# A nanobody against the FARP1 PH domain, swap by swap

The surface this nanobody covered ran from one face of a helix, across a neighbouring strand, and into a loop rich in charged residues. It belonged to the PH domain of rat FERM, ARHGEF and pleckstrin domain-containing protein 1 (FARP1). All structures and binding effects here were computed, and none was measured at the bench.

Target sequence: ENQLSGNLLRKFKNSNGWQKLWVVFTNFCLFFYKSHQDSHPLASLPLLGYSLTIPSESENIHKDYVFKLHFKSHVYYFRAESEYTFERWMEVIRSATS

Starting nanobody (VHH): EVQLLESGGGEVQPGGSLRLSCAASGFALGSYGMSWYRQAPGKQREWVSYILNPSVILYAESVKGRFTISRDNAKNTLYLQMSSLRAEDTAVYYCAKRQRGGGGGFSNEELYVWGQGTLVTVKP

The two are predicted to dock like this:
């Protein structure tokens, strides 16, 4: 029911670069693929326990449509390519992290 | 032109409450995600809260349970109800609307339309 797929950019941990991924939200998890044509995910992220927030200035994110997922030492930044896509992802991810 | 005007700040004792308002003009506030940020003296701006719609409302961990974001689309006004205020909540509070889409090397100031801010002082 609460399913969504599409491209998001994920920030590389040790650089200012962003990796474009095909992302599938289903069963309260994110699944990451190199492209929409791939049958095997590169990774998955169960969202239970994660906090959904927007970066502060001290995090030095200079891109629009960025949200942050945080649990203990795990921090991920994702960026949508449009306001509409950002709002859709915020809706489904919020539903899995509340 | 798009404008945001914050009001409602003032001095308050620890444990007190204030309600901040952000009057918007030049756009329909209810059609956009809106945020509150704050800036304490000598610090960078800190994200506080975000509202897209009633099912997508987010808070920074430091204010969760104490602050409530809301809006009145008929009055084109965003609110931040603050309670259980602490000395560390002392800051200038800003409301913000997204200004630009897409990536780029722009600062946060260029990514958002900002109001002039309203000062909240929580006495030590």
């Amino acid at each position: 029911e609460n399913q969504l797929s599409g491209n998001l950019l994920r920030k590389f941990k040790n650089s200012n670069g962003w990796q474009k991924l095909w992302v599938v939200f289903t069963n309260f998890c994110l699944f990451f693929y190199k492209s929409h044509q791939d049958s095997h995910p590169l990774a998955s992220l169960p969202l239970l326990g994660y906090s959904l927030t927007i970066p502060s200035e001290s995090e030095n994110i200079h891109k629009d449509y960025v949200f942050k997922l945080h649990f203990k030492s795990h921090v991920y930044y994702f960026r949508a390519e449009s306001e509409y896509t950002f709002e859709r992802w915020m809706e489904v991810i919020r539903s899995a992290t509340s | 032109e798009v404008q945001l005007l914050e009001s409602g700040g003032g001095e308050v004792q620890p444990g007190g409450s204030l309600r901040l308002s952000c009057a918007a003009s030049g756009f329909a506030l209810g059609s956009y995600g809106m945020s509150w940020y704050r800036q304490a003296p000598g610090k960078q701006r800190e994200w506080v809260s975000y509202i897209l719609n009633p099912s997508v409302i987010l808070y920074a961990e430091s204010v969760k349970g104490r602050f409530t974001i809301s809006r009145d689309n008929a009055k084109n006004t965003l609110y931040l109800q603050m309670s259980s205020l602490r000395a560390e909540d002392t800051a200038v509070y800003y409301c913000a609307k997204r200004q630009r889409g897409g990536g780029g090397g722009f600062s946060n100031e260029e990514l958002y339309v900002w109001g002039q801010g309203t000062l909240v002082t929580v006495k030590p």

Numbering is sequential along each chain and follows no antibody scheme.

In the starting model, binder framework residues Q44, R45 and W47 lay along the target between T53 and S58. CDR2 covered the target helix around E87, M90, E91 and R94, while CDR3 reached target K63, D64, Y65 and F86. Each mutant was made from the running best, initially this starting design, and compared with it.

## CDR3 and CDR1 near the target's glutamates and I54

N108→T replaced a CDR3 asparagine that rested against target E57. For binding to the target, the swap was predicted to be neutral, and it was not kept. Threonine only grazed target E57 and I61, which suggested that the asparagine's contact had been worth little.

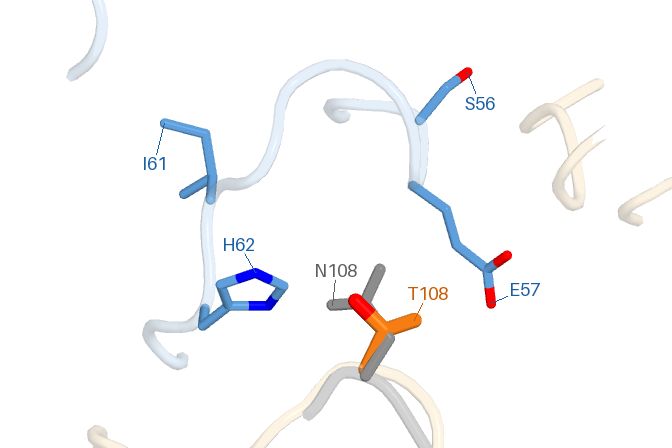
Binder N108→T near target S56, E57, I61 and H62, with the old side chain gray, the new one orange and target residues blue, as in all close-ups. Here and below, any dashes link polar atoms that lie close in one sampled model; the text goes by what most predictions agree on, which may be fewer bonds.

G33→T put a side chain on a CDR1 glycine that brushed target E87. This mutant was predicted to bind far less tightly than the running best. It could not be placed reliably on the target, so any reason is a guess, but a branched side chain may not have fitted there.

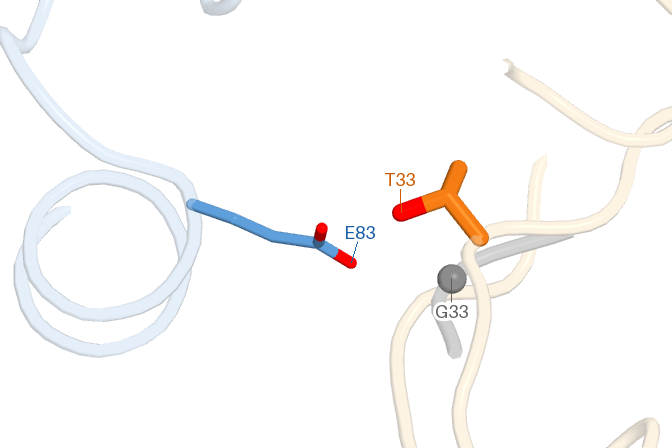
Binder G33→T with target E83.

Y112→I changed a CDR3 tyrosine in light contact with target I54. Built into the running best, it greatly loosened predicted binding. No dependable binding mode emerged. That faint contact hardly explained the loss, though the ring may have supported CDR3 itself.

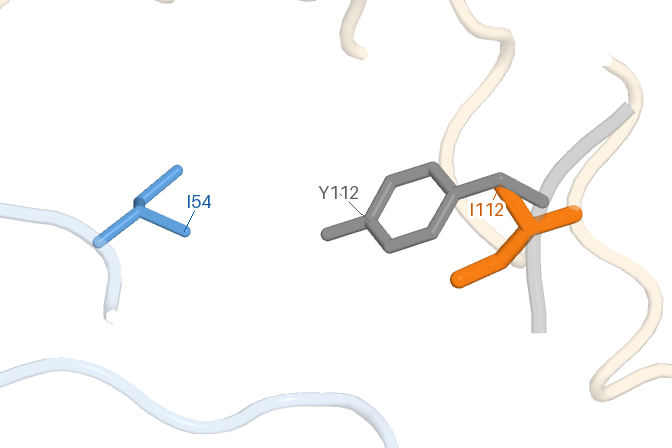
Binder Y112→I overlaid on the earlier pose, beside target I54.

## CDR2 on the helix

V56→S replaced a CDR2 valine that sat against target M90 and E91. Computed affinity declined steeply, and the complex had no trustworthy geometry. Small, polar serine probably could not cover the methionine and the glutamate's aliphatic stem as valine had.

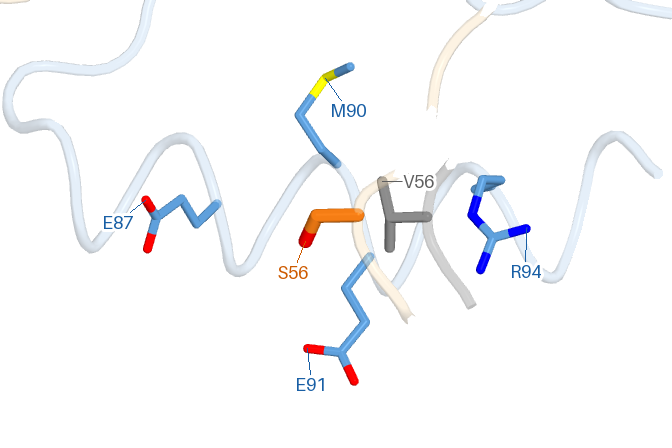
Binder V56→S among target E87, M90, E91 and R94.

L58→M altered the binder leucine nestled against target L52 and M90. Under this swap, the modelled interface became much weaker, with no reliable placement of the binder. Methionine is also hydrophobic, so leucine's compact, branched shape seemed to matter.

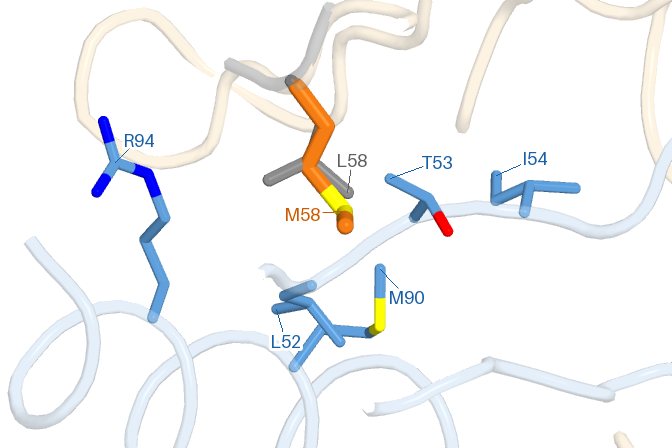
Binder L58→M overlaid on the earlier pose, with target L52, T53, I54, M90 and R94.

V56→I added one carbon to the valine lying on target M90 and E91. Predicted affinity fell relative to the running best, although less than with serine. The binding mode was again uncertain. Keeping a branched hydrophobe may have softened the loss, but the site apparently had little spare room.

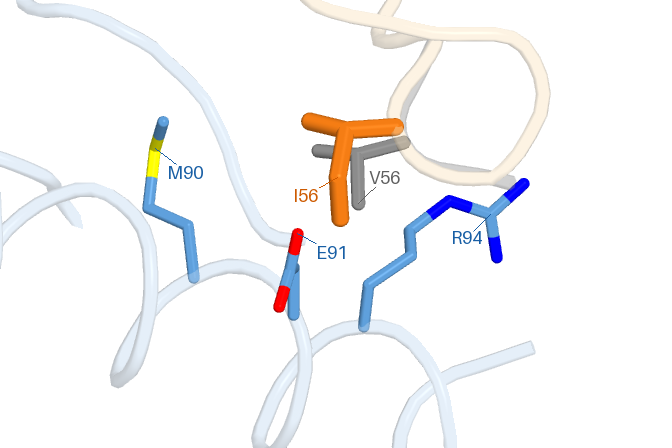
Binder V56→I beside target M90, E91 and R94.

V56→A trimmed the same valine, the partner of target M90 and E91, to a methyl group. The swap was computed to be strongly detrimental to binding, and it left no convincing complex. Taken with serine and isoleucine, this pointed to a site that preferred a hydrophobe of just valine's size.

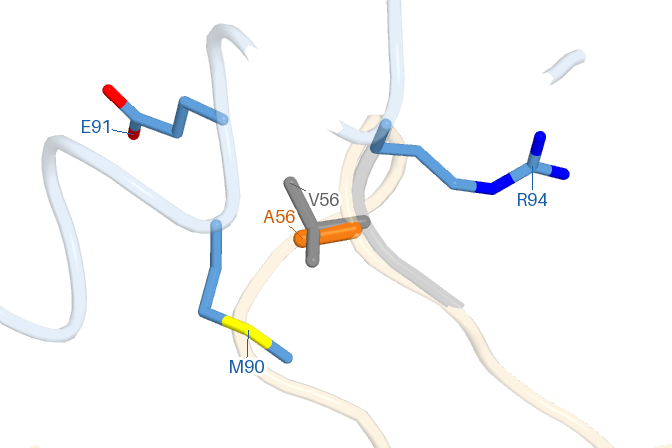
Binder V56→A overlaid on the earlier pose, with target M90, E91 and R94.

## CDR3 beside the charged loop

L111→S replaced a CDR3 leucine that leaned on target K63 and D64. The mutant was expected to bind far less tightly than the running best, and its position on the target was unresolved. Charged residues still offer nonpolar carbons to pack against, and serine was probably too short and polar to use them.

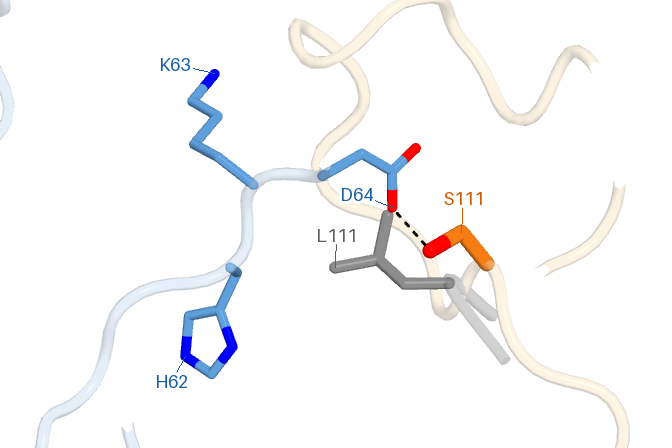
Binder L111→S near target H62, K63 and D64.

R100→N changed a CDR3 arginine with no consistent target contact. In the running best, this swap sharply loosened modelled binding. No reliable complex resulted, and the contacts offered no explanation. The arginine might have shaped CDR3 or complemented the acidic surface from a distance.

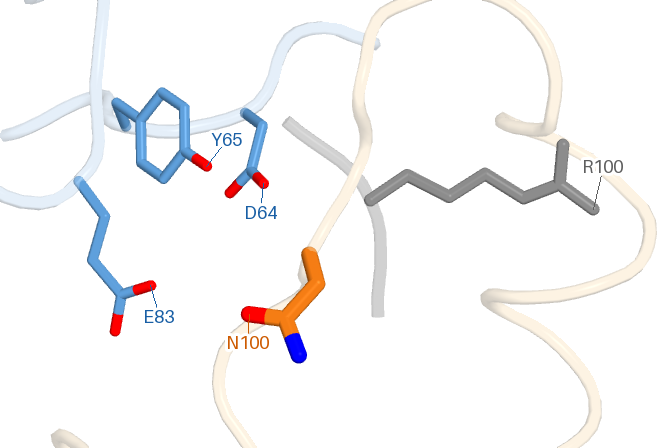
Binder R100→N overlaid on the earlier pose, with target D64, Y65 and E83.

## The M90 patch and the middle of CDR3

L58→F put an aromatic ring where the binder leucine met target L52 and M90. Predicted affinity declined heavily, and the binder found no well-defined seat. A broad, rigid ring probably fitted poorly between strand and helix.

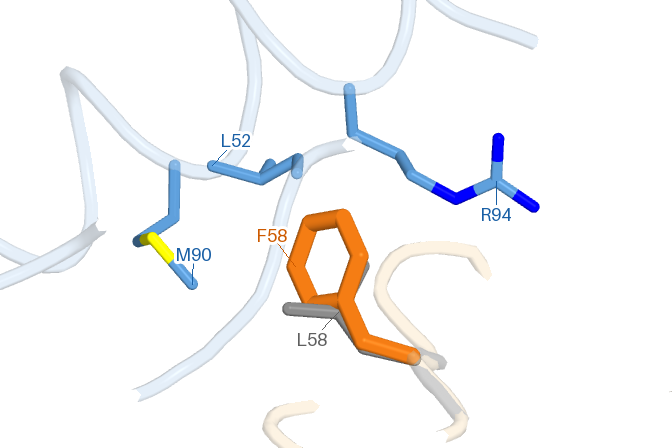
Binder L58→F overlaid on the earlier pose, with target L52, M90 and R94.

F106→R replaced a CDR3 phenylalanine that skimmed target H62. The predicted interface became stronger, and this mutant became the running best. Arginine made only glancing contact with target H62 and K63, too little to explain the gain. Removing a poorly buried hydrophobic ring may have helped.

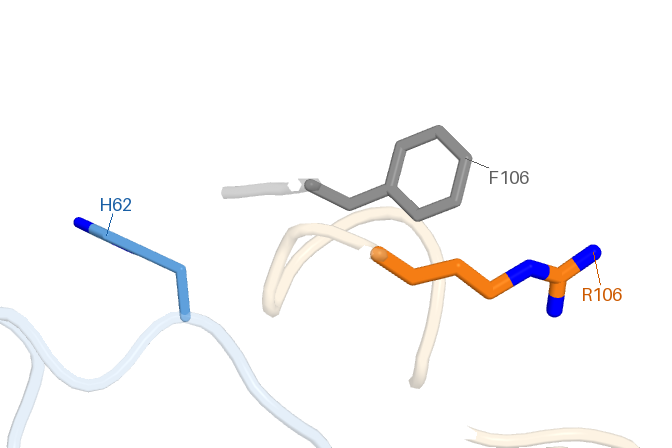
Binder F106→R beside target H62.

R106→N exchanged that new arginine, lightly touching target H62 and K63, for a shorter, neutral residue. Computed affinity stayed about level, so R106 remained. Asparagine just brushed target K63. Since both polar residues served, the earlier gain probably owed more to losing phenylalanine than to adding charge.

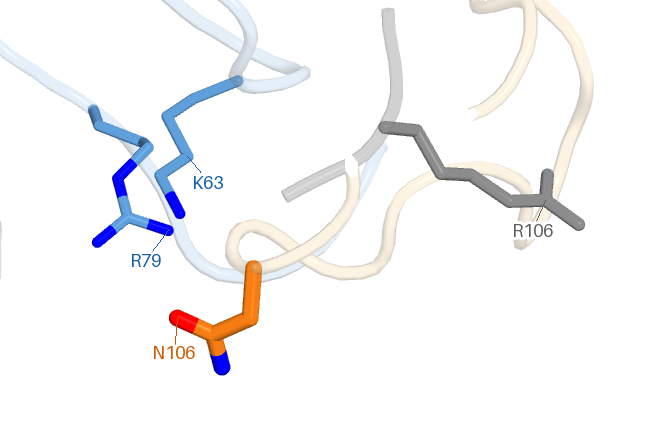
Binder R106→N with target K63 and R79, the parent overlaid on the mutant's pose.

L58→K introduced a charge where the binder leucine contacted target L52 and M90. For binding, this was predicted to be highly detrimental. No credible arrangement emerged, plausibly because burying an ammonium group in a hydrophobic patch is costly. Like methionine and phenylalanine, lysine also lacked leucine's shape.

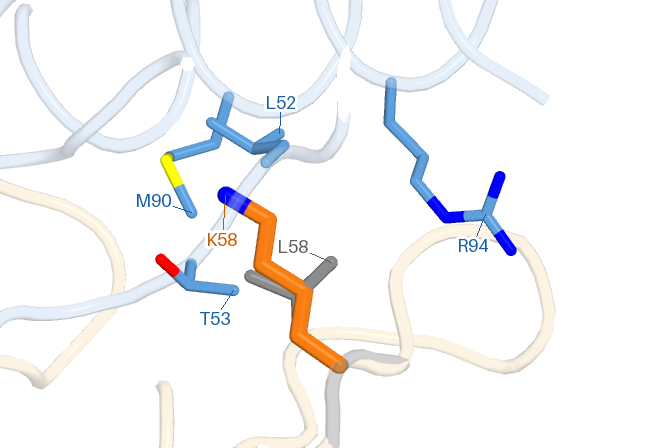
Binder L58→K overlaid on the earlier pose, with target L52, T53, M90 and R94.

G105→D added a carboxylate to a CDR3 glycine that grazed target H62 and K63. This mutant was predicted to bind more tightly than the running best, and D105 was carried forward with R106. The aspartate lightly touched target K63 and R79. Both are basic, so charge complementarity was a reasonable explanation.

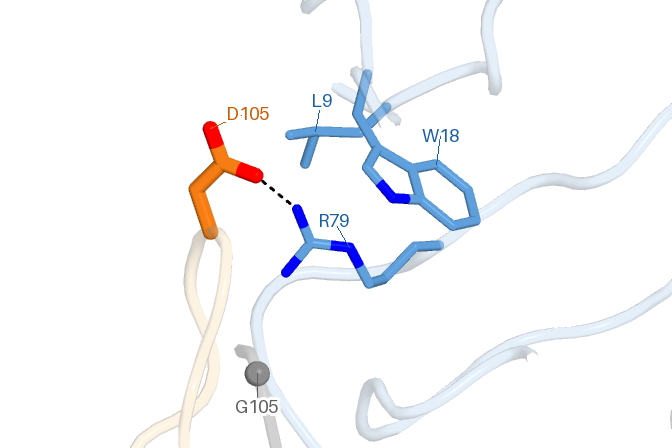
Binder G105→D with target L9, W18 and R79, the parent overlaid on the mutant's pose.

Y50→M replaced the CDR2 tyrosine that spanned target I54 and M90. Introduced into the running best, it loosened computed binding severely. Methionine kept target I54 but lost M90. Binder L52 gained packing against target F86 and M90, as did binder L58 against M90, but binder R45 lost its packing and backbone hydrogen bonds with target E57. The ring may therefore have set how the whole nanobody sat.

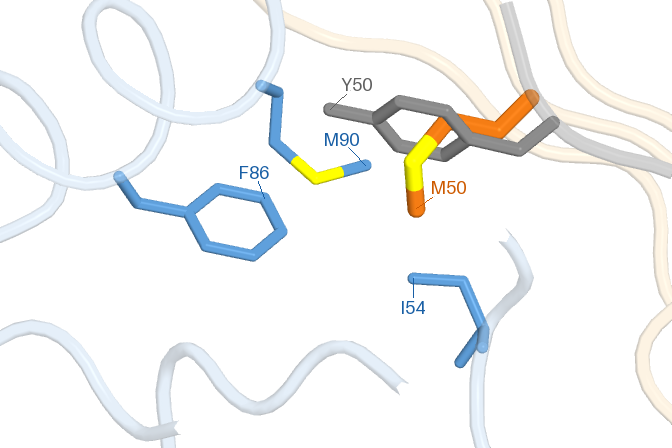
Binder Y50→M among target I54, F86 and M90.

## Along the CDR3 loop

G104→W placed a large ring on a binder glycine whose backbone hydrogen-bonded to target R79. Modelled affinity declined by a wide margin. Tryptophan lay against target L9, A80 and E81 in place of that bond. The new packing probably could not repay the lost bond or the lost flexibility of glycine.

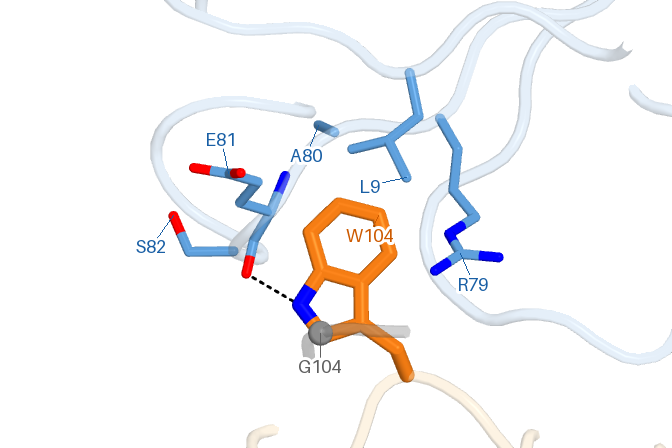
Binder G104→W with target L9, R79, A80, E81 and S82, the parent overlaid on the mutant's pose.

G101→Y enlarged a binder glycine in faint contact with target D64 and Y65. Under this swap, the predicted interface became weaker. Tyrosine found no lasting partner, and binder V56 lost its packing against target M90. The bulk may have kept this stretch of CDR3 from approaching the target.

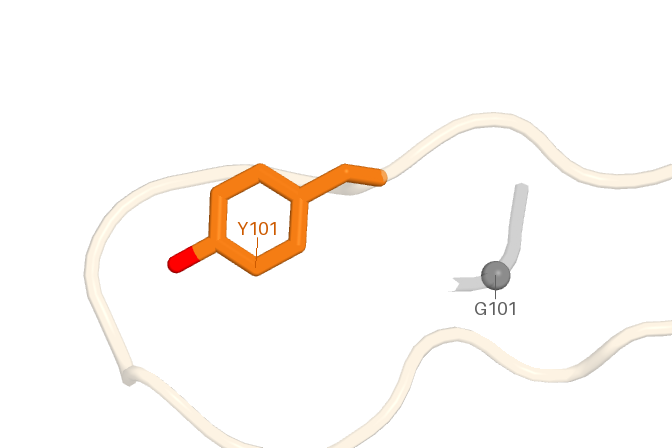
Binder G101→Y, the parent overlaid on the mutant's pose, with no target residue close enough to draw.

N108→L changed a binder asparagine that, in the running best, no longer held a steady target contact. Predicted affinity rose, and the swap was kept. Leucine settled against target E57, while binder L58 gained packing with target M90 and binder D105 with target H62. In exchange, binder R45 lost its packing and salt bridge with E57, and binder V56 came off M90. Leucine perhaps covered the glutamate's stem better than asparagine or threonine, although threonine had been tried in an earlier background.

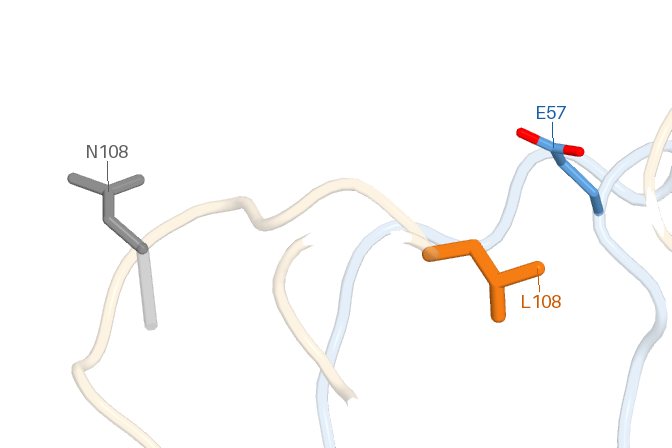
Binder N108→L with target E57, the parent overlaid on the mutant's pose.

Q99→R replaced a CDR3 glutamine that just reached target D64. The swap was predicted to be beneficial for binding and joined the running best. Arginine only skimmed target Y65, so direct contacts did not account for the gain. Extra positive charge near an acidic surface was one possibility.

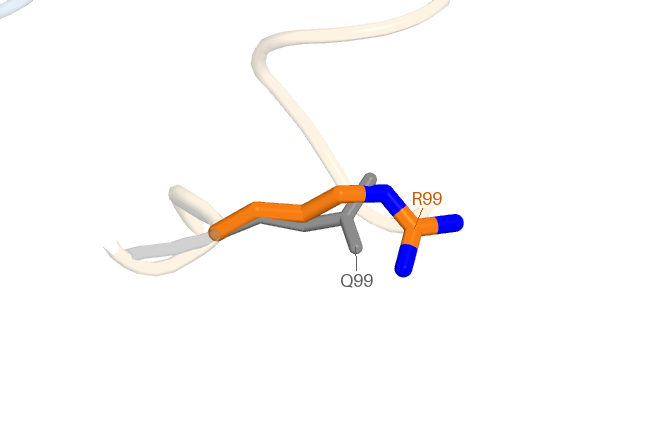
Binder Q99→R, with no target residue near enough to be shown.

## The interface as a whole

The best design overall was Q99→R/G105→D/F106→R/N108→L, with every swap in CDR3. It was predicted to bind far better than the start, and its interface was modelled with confidence.

Final sequence: EVQLLESGGGEVQPGGSLRLSCAASGFALGSYGMSWYRQAPGKQREWVSYILNPSVILYAESVKGRFTISRDNAKNTLYLQMSSLRAEDTAVYYCAKRRRGGGGDRSLEELYVWGQGTLVTVKP

In that model, binder D105 packed against target H62 and formed a salt bridge with K63. Binder R106 made a backbone-to-backbone hydrogen bond with target H62 and a salt bridge with D64, which had paired with binder R98 at the start. Binder G101 made a backbone hydrogen bond to target Y65. Neither new salt bridge had been evident when its swap was introduced, so neither necessarily explained the gain at that step.

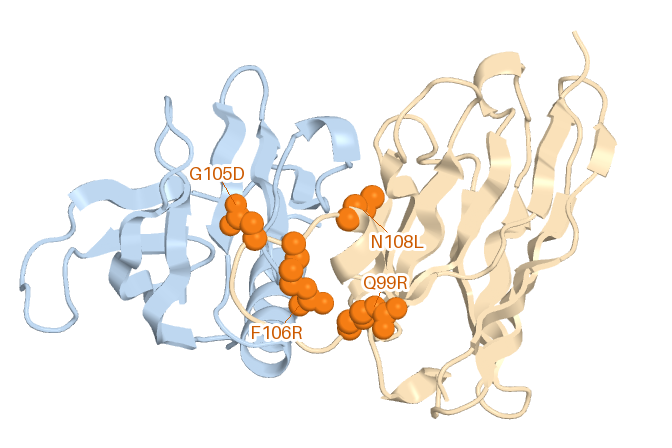
The whole final complex, with the target pale blue, the binder pale orange and side chains that differ from the start as orange spheres.

For this target, the predictions favored a closely fitted hydrophobic core in CDR2. That meant an aromatic ring at binder position 50 over target I54 and M90, valine at 56 against the helix, and leucine at 58 against target L52 and M90. Even conservative swaps there weakened predicted binding. Binder Q44, R45 and W47 lined the adjoining target segment, though they were never varied.

In CDR3, the predictions favored leucines at binder positions 108 and 111 against the target's charged residues, an acid at 105 near target K63, a polar residue at 106, and arginines at 99 and 100. They argued against adding bulk at binder G33, G101 or G104, putting polar groups into the CDR2 core, and assuming that residues with little target contact, such as binder R100 and Y112, were free to change.